Engineer: The target is a VOC domain-containing protein from Myxococcota, possibly just one domain of it, and the binder is a 94-residue minibinder.

Target sequence: MRNAPGSRALFLNLPVADLEATKAFFGGLGFDFEPRFTDARAAAMILNEGAWVMLLKREFFKTFTPRSLCETSAAVEALIAFEVGSRAEVDALTETAVAQGGQEARPPMEHGSFMYSRSFFDLDGHQWEVLYTDHEGLAGEQGAGSEDRP

Starting binder: GVEIEALEISSYSAVVRITSENGTVTVRVFAEELAEALSGVEEFTITVSEELKPIYLRFALPFFLKLFKLLEARGYEVIVTHTEDGVVITVKKQ

Computed backbone of the complex, before any changes:
Amino acid sequence: MRNAPGSRALFLNLPVADLEATKAFFGGLGFDFEPRFTDARAAAMILNEGAWVMLLKREFFKTFTPRSLCETSAAVEALIAFEVGSRAEVDALTETAVAQGGQEARPPMEHGSFMYSRSFFDLDGHQWEVLYTDHEGLAGEQGAGSEDRP
Amino acid sequence: GVEIEALEISSYSAVVRITSENGTVTVRVFAEELAEALSGVEEFTITVSEELKPIYLRFALPFFLKLFKLLEARGYEVIVTHTEDGVVITVKKQ
């Protein structure tokens, strides 16, 4: 039995310089790892049931592409966003990331009264965004014909 | 006992070679099918070669986690060992 198109799993692969330091960084933010999929070259970080981040040592990552790795001190390859349950949680995660050696990337952002986000660079310069969406506020801003939403 | 060699693996399914006293069969399975087929076996191993280990580490997590959960629900203990030659998954009825 195959998954429906709307259930496509995501395996985000990121190169990291120091796998143990990266595991400690994200562990300190409260992310869980699956040890059954971790070895000396790779660690599986769980975002949710359908999304994982595979943290790979740079030399292992390089075996999967003919291209050079992005120099993240000067460039951004992607913005990786995930939701949390409150504005306070956005602040706590971002501040913990900075305390653990990350760097705040942009000033805090608000869109309308319903979305709040902050962002940081991790130890390898990958850019992460932590966001909170007030779903009742978002539902109230949808266009015509959406009155049956919560 | 029963020995299972992963010949192909993905996030949804695997092709496995199952060797027992009754012979060898090669079959494509979802995790549910493999757990059911092995539900009467007291102890077995599943091996993933070093050549397949990058796929195991990068893409096969959903298949194997589902398999492990199903086996644990059936009373098995599941131990994953990473070796120079690949991954050895040892499964024993508790």

What is the site like?

Analyst: It combines hydrophobic target residues, including Phe11, Phe37, Trp52, Phe60 and Phe64, with a loop bearing the charged Arg36, Asp39 and Arg41. All structures and binding changes here are computed predictions, not laboratory measurements. Each mutant is built on the best binder so far, the baseline, and its mutations carry forward only if it does better.

Engineer: What does binder Phe59 to Tyr do? The phenylalanine rests against target Phe11.

Analyst: Predicted binding is essentially unchanged. The tyrosine only grazes Phe11, which suggests that this contact contributes little.

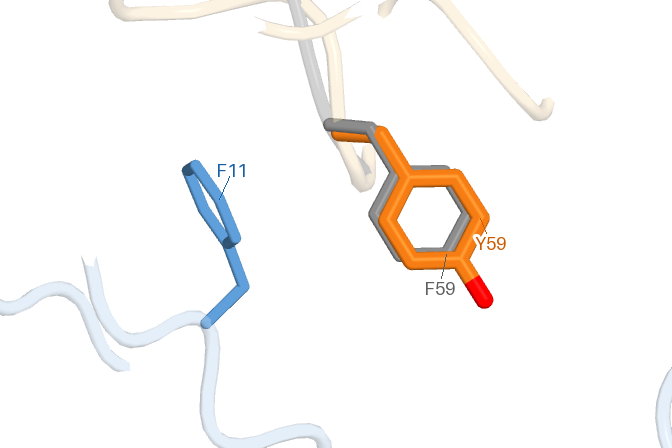
Binder Phe59 to Tyr beside target Phe11, with the old side chain gray, the new one orange and target residues blue. The close-ups each come from a single predicted structure, whose polar contacts are dashed; the description keeps to bonds found in a majority of the models.

Engineer: And Phe68 to Glu, in helix 3, where the ring lies against target Arg36 and Phe37?

Analyst: It underperforms in silico, and no reliable complex emerges. A possible charge pair with Arg36 apparently cannot replace the aromatic packing.

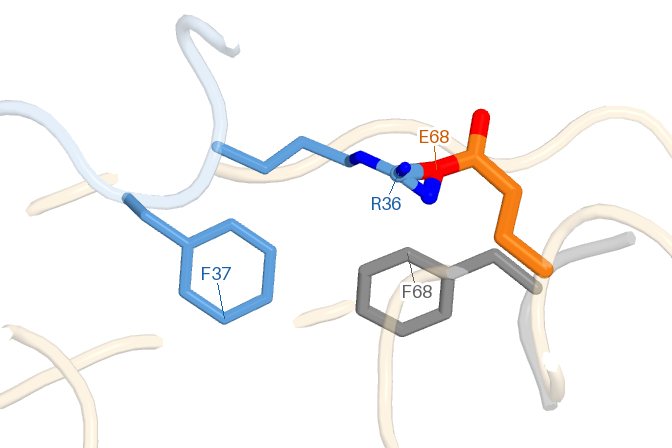
Binder Phe68 to Glu, with target Arg36 and Phe37.

Engineer: Binder Glu72, a turn further along, forms a salt bridge with target Arg36. What about Glu72 to Phe?

Analyst: That is predicted to weaken binding. The binder's placement becomes uncertain, plausibly because the arginine loses its charged partner.

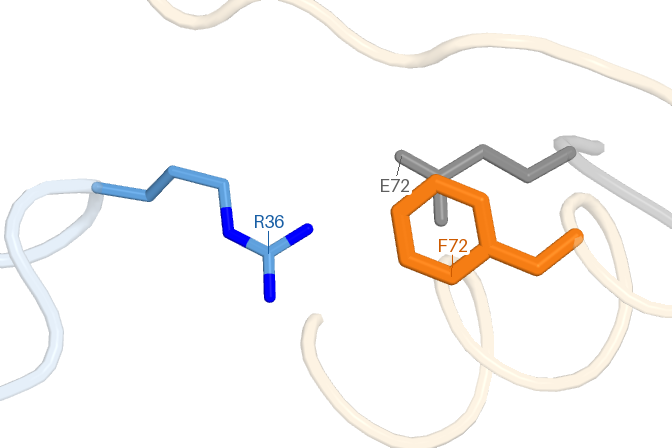
Binder Glu72 to Phe, with target Arg36.

Engineer: Take Val25 to Glu, Phe59 to Tyr and Leu61 to Ile together. Val25 has no stable target contact, Phe59 meets target Phe11, and Leu61 meets target Phe37 and Trp52.

Analyst: The mutant ties with the baseline in silico. Ile61 keeps both partners and adds target Met54, Tyr59 brushes Phe11, and Glu25 stays unengaged. Binder Leu65 gains target Trp52 while binder Ser11 loses target Phe11, so gains and losses may cancel.

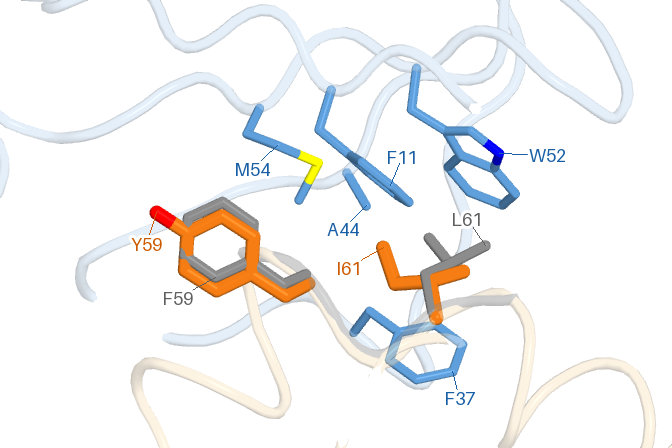
Binder Leu61 to Ile and Phe59 to Tyr, with target Phe11, Phe37, Trp52 and Met54.

Engineer: How about Pro54 to Val? This helix 2 proline sits against target Phe60 and Phe64.

Analyst: Predicted binding holds level. Valine touches both rings, so another small nonpolar residue seems acceptable. Binder Leu65 gains target Trp52, while binder Pro62 loses it and binder Ser11 loses target Phe11.

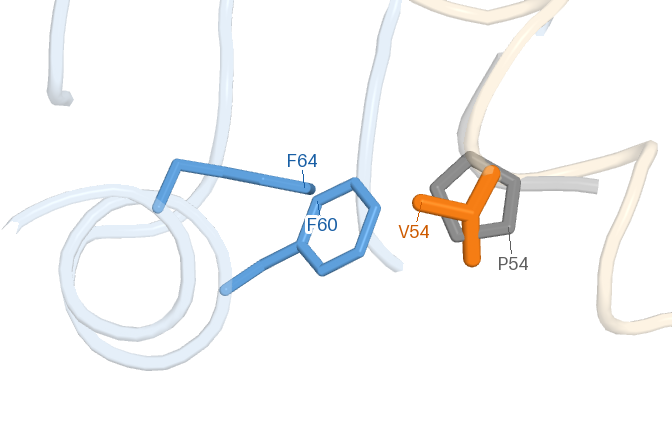
Binder Pro54 to Val, with target Phe60 and Phe64.

Engineer: In the same helix, Leu57 nestles among target Phe37, Asp39 and Phe60. What does Leu57 to His do?

Analyst: It is predicted to weaken binding, and the model finds no dependable arrangement. A polar ring probably suits the space between two phenylalanines less well than leucine.

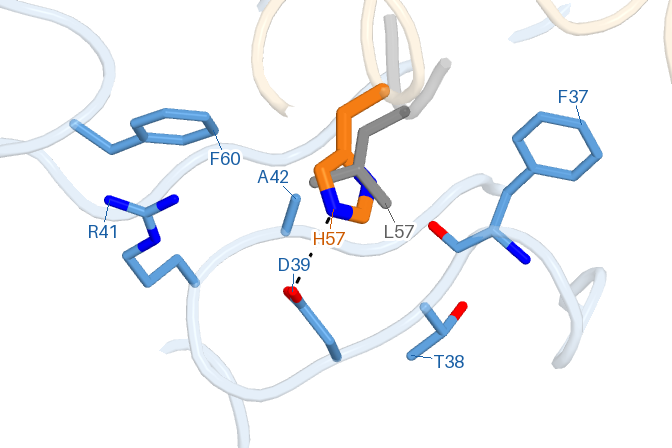
Binder Leu57 to His, with target Phe37, Asp39, Arg41 and Phe60.

Engineer: Consider Lys53 to Ile, Arg58 to His and Leu61 to Ile. Lys53 forms a salt bridge with target Asp39. Arg58, in a loop, hydrogen-bonds to target Asn13 and touches target Leu56 and Phe64. Leu61 contacts target Phe37 and Trp52.

Analyst: This mutant outperforms in silico and becomes the baseline. Ile53 only skims target Asp39 and Arg41, His58 keeps Asn13 and Phe64, and Ile61 fits against target Phe11, Phe37 and Met54.

Nearby, binder Leu57 gains target Arg41, binder Phe59 shifts from target Phe11 to Phe64, and binder Leu65 replaces Pro62 against target Trp52. Binder Ser11 loses target Phe11. The repacking may explain the gain, but no single mutation can be credited.

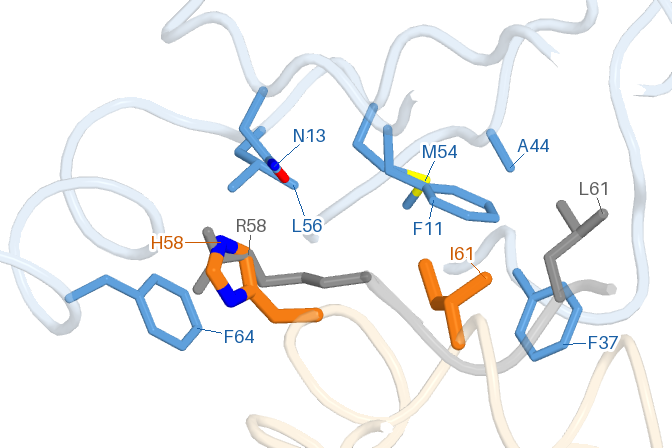
Binder Arg58 to His and Leu61 to Ile, with target Phe11, Asn13, Phe37, Met54 and Phe64.

Engineer: Binder Leu57 now touches target Phe37, Arg41 and Phe60. What about Leu57 to Val?

Analyst: It underperforms badly in silico, with no trustworthy placement. Valine is probably too short to span those partners, and it favors helices less. Alongside the histidine result, that suggests both shape and hydrophobicity matter.

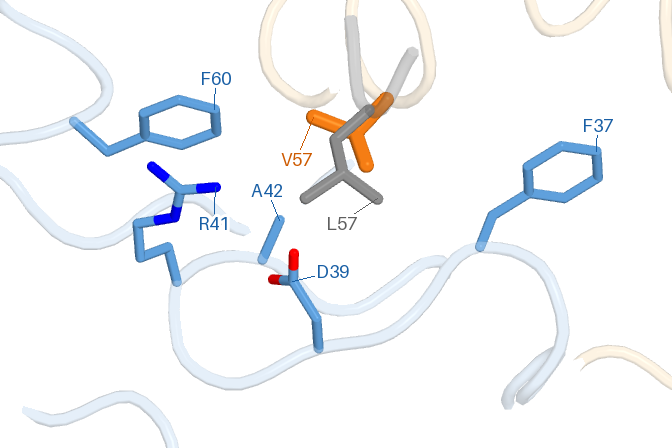
Binder Leu57 to Val, with target Phe37, Arg41 and Phe60.

Engineer: And Phe59 to Val, with the ring now against target Phe64?

Analyst: Predicted binding stays about the same. Valine makes no lasting contact, and binder His58 loses its hydrogen bond to target Asn13, so neither interaction seems essential.

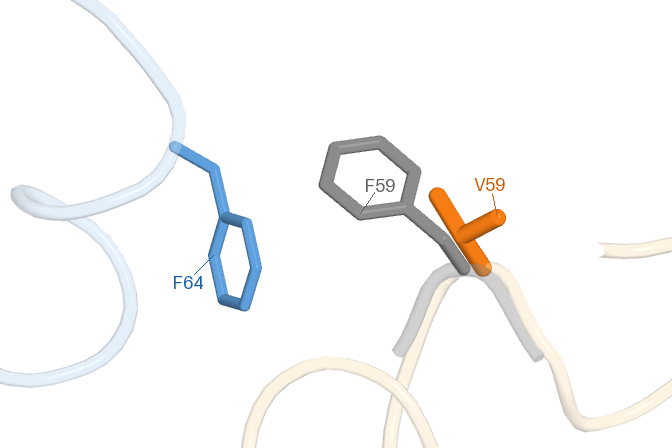
Binder Phe59 to Val, with target Phe64.

Engineer: What of Tyr56 to Glu, His58 to Ser and Val80 to Asp? Tyr56 hydrogen-bonds to the backbone of target Arg36 and leans on target Phe37. His58 meets target Asn13 and Phe64, and Val80, in strand 5, touches Arg36.

Analyst: Together they are predicted to weaken binding greatly, leaving no credible complex. Replacing so much packing surface with polar groups is a likely cause, though the individual effects cannot be separated.

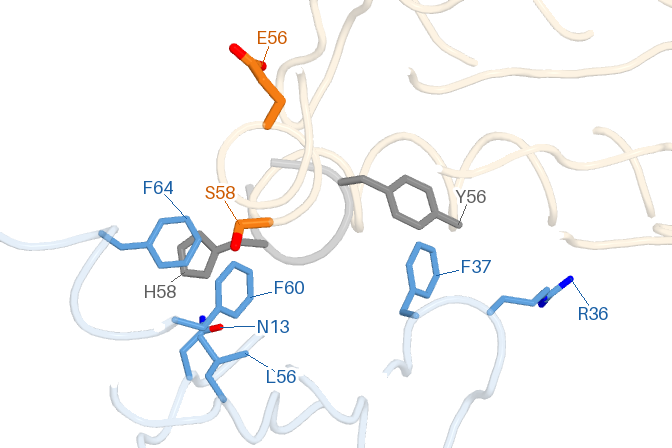
Binder His58 to Ser and Tyr56 to Glu, laid onto the baseline's pose, with target Asn13, Arg36, Phe37 and Phe64.

Engineer: What about Tyr56 to Ile alone, at that contact with target Arg36 and Phe37?

Analyst: The mutant underperforms by a wide margin in silico, and its position is unresolved. Isoleucine lacks both the hydroxyl and the ring, and either loss could matter.

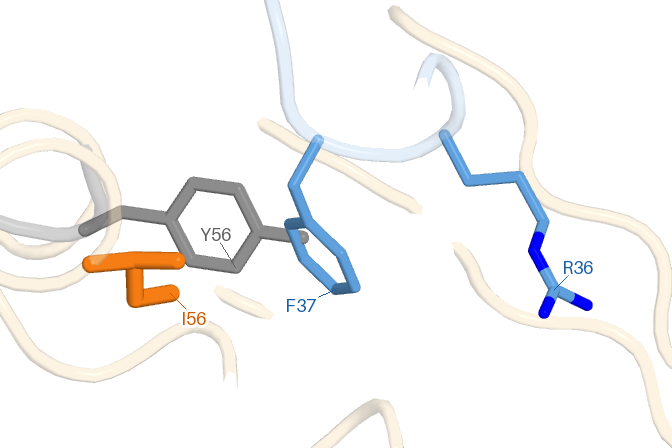
Binder Tyr56 to Ile, with target Arg36 and Phe37.

Engineer: And Val80 to Trp, where valine lies against target Arg36?

Analyst: That is predicted to weaken binding sharply. No convincing complex forms, perhaps because the bulky indole crowds the target loop.

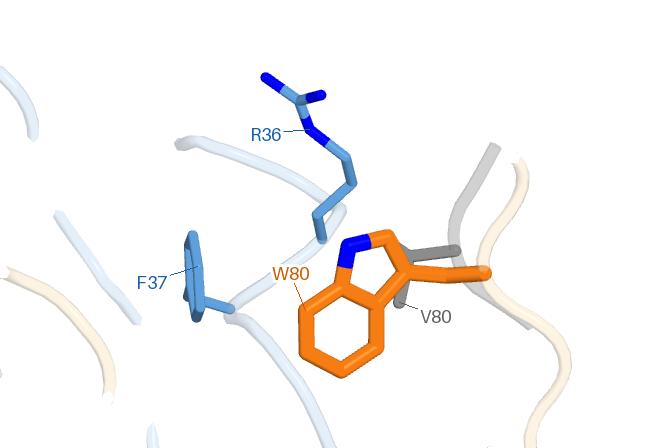
Binder Val80 to Trp, with target Arg36 and Phe37.

Engineer: How does Phe59 to Tyr fare on this baseline, where the ring contacts target Phe64?

Analyst: It is predicted to strengthen binding and is carried forward. Tyrosine touches the same partner, so the contacts don't explain the gain. The mutation is neutral in the starting binder, which suggests that its value depends on the repacked surroundings.

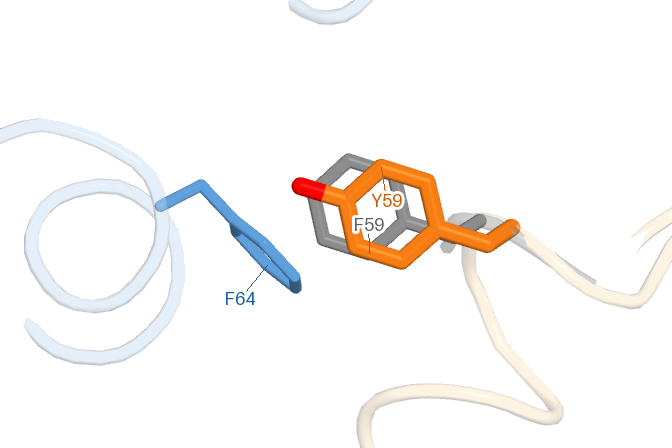
Binder Phe59 to Tyr, with target Phe64.

Engineer: Take Glu50 to Gly, Leu65 to Met and Glu72 to Tyr. The glutamates pair with target Arg41 and Arg36 respectively, and Leu65 touches target Phe37 and Trp52.

Analyst: In silico, this mutant underperforms severely and cannot be placed reliably. Removing the salt bridges is a plausible cause, consistent with Glu72 to Phe, but methionine or a helix loosened by glycine could contribute.

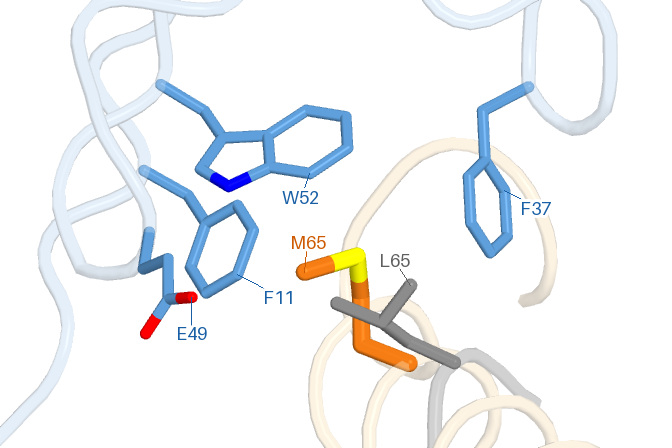
Binder Leu65 to Met, with target Phe11, Phe37, Glu49 and Trp52.

Engineer: What about Ala37 to Leu, in the binder's helix 1? The alanine has no regular contact with the target.

Analyst: It makes no appreciable difference to predicted binding. Leucine also stays clear of the target, which probably explains why.

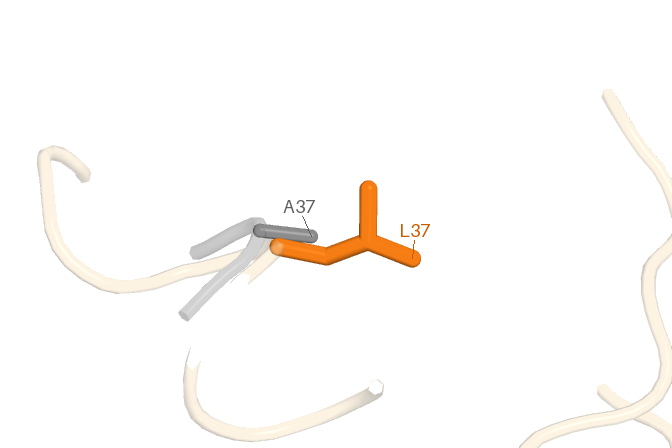
Binder Ala37 to Leu, with no target residue near enough to draw.

Engineer: Consider Leu57 to Gln, Tyr59 to Lys and Val80 to Ala. Leu57 contacts target Phe37, Arg41 and Phe60, Tyr59 target Phe64, and Val80 target Arg36.

Analyst: The combination is predicted to weaken binding greatly. Gln57 hydrogen-bonds to target Asp39 and the Phe37 backbone, Lys59 disengages, Ala80 still touches Arg36, and binder Pro54 gains target Phe64. The new hydrogen bonds apparently cannot repay the lost packing, although no mutation is isolated here.

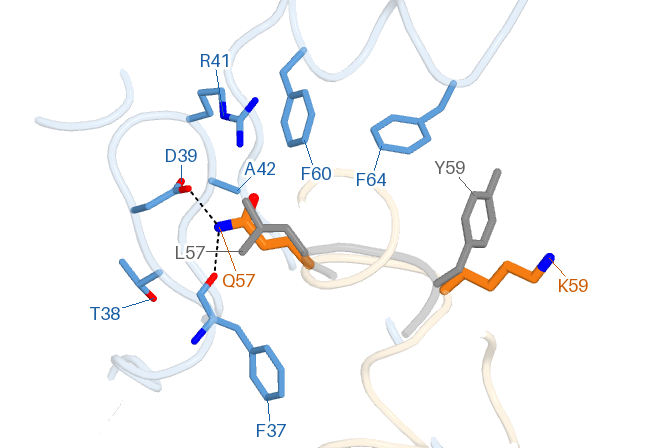
Binder Leu57 to Gln and Tyr59 to Lys, with target Phe37, Asp39, Arg41, Phe60 and Phe64.

Engineer: And Ile55 to Asp, in helix 2? The isoleucine has no regular contact with the target.

Analyst: It outperforms in silico and becomes the baseline. Aspartate makes no stable contact either, so the interface offers no explanation. It might suit a solvent-facing position better, but that is conjecture.

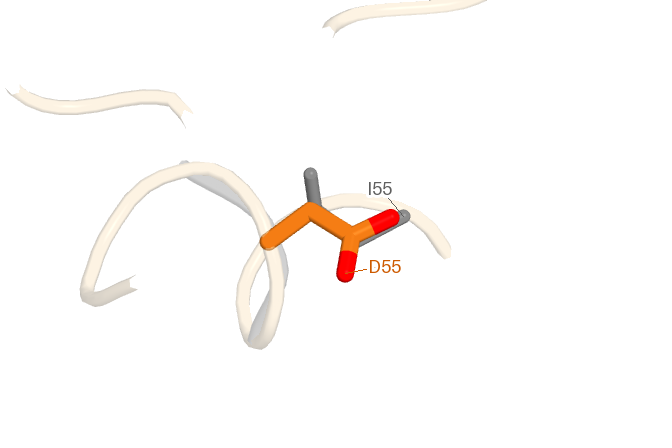
Binder Ile55 to Asp, with no target residue near enough to draw.

Engineer: Which design is best overall?

Analyst: The one carrying Lys53 to Ile, Ile55 to Asp, Arg58 to His, Phe59 to Tyr and Leu61 to Ile. It far outperforms the start in silico, with a confidently predicted interface.

Final binder: GVEIEALEISSYSAVVRITSENGTVTVRVFAEELAEALSGVEEFTITVSEELIPDYLHYAIPFFLKLFKLLEARGYEVIVTHTEDGVVITVKKQ

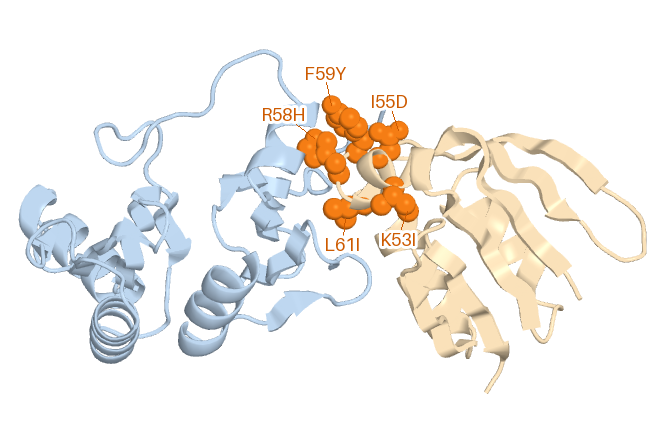
The final complex, with the target pale blue, the binder pale orange and side chains that differ from the start as orange spheres.

Engineer: So what does this target want from a binder?

Analyst: The predictions favor a close grip on the target loop bearing Arg36 and Phe37. Binder Tyr56, Leu57, Ile61, Phe64, Leu65 and Phe68 surround Phe37 with aromatic and aliphatic surface. Arg36 takes a salt bridge from binder Glu72, backbone hydrogen bonds from binder Tyr56 and Val78, and packing from a compact Val80. Binder His82 also hydrogen-bonds to the loop's backbone, and binder Glu50 pairs with target Arg41.

Beyond the loop, the favored design sets Ile61 against target Phe11 and Met54, Leu65 against target Trp52, and His58 and Tyr59 against target Phe64. Binder positions 54 and 59 tolerate some change, and aspartate is preferred to isoleucine at 55. The predictions argue against shorter or polar residues at binder position 57, losing the rings at 56 or 68, a bulky residue at 80, and removing the acid at 72.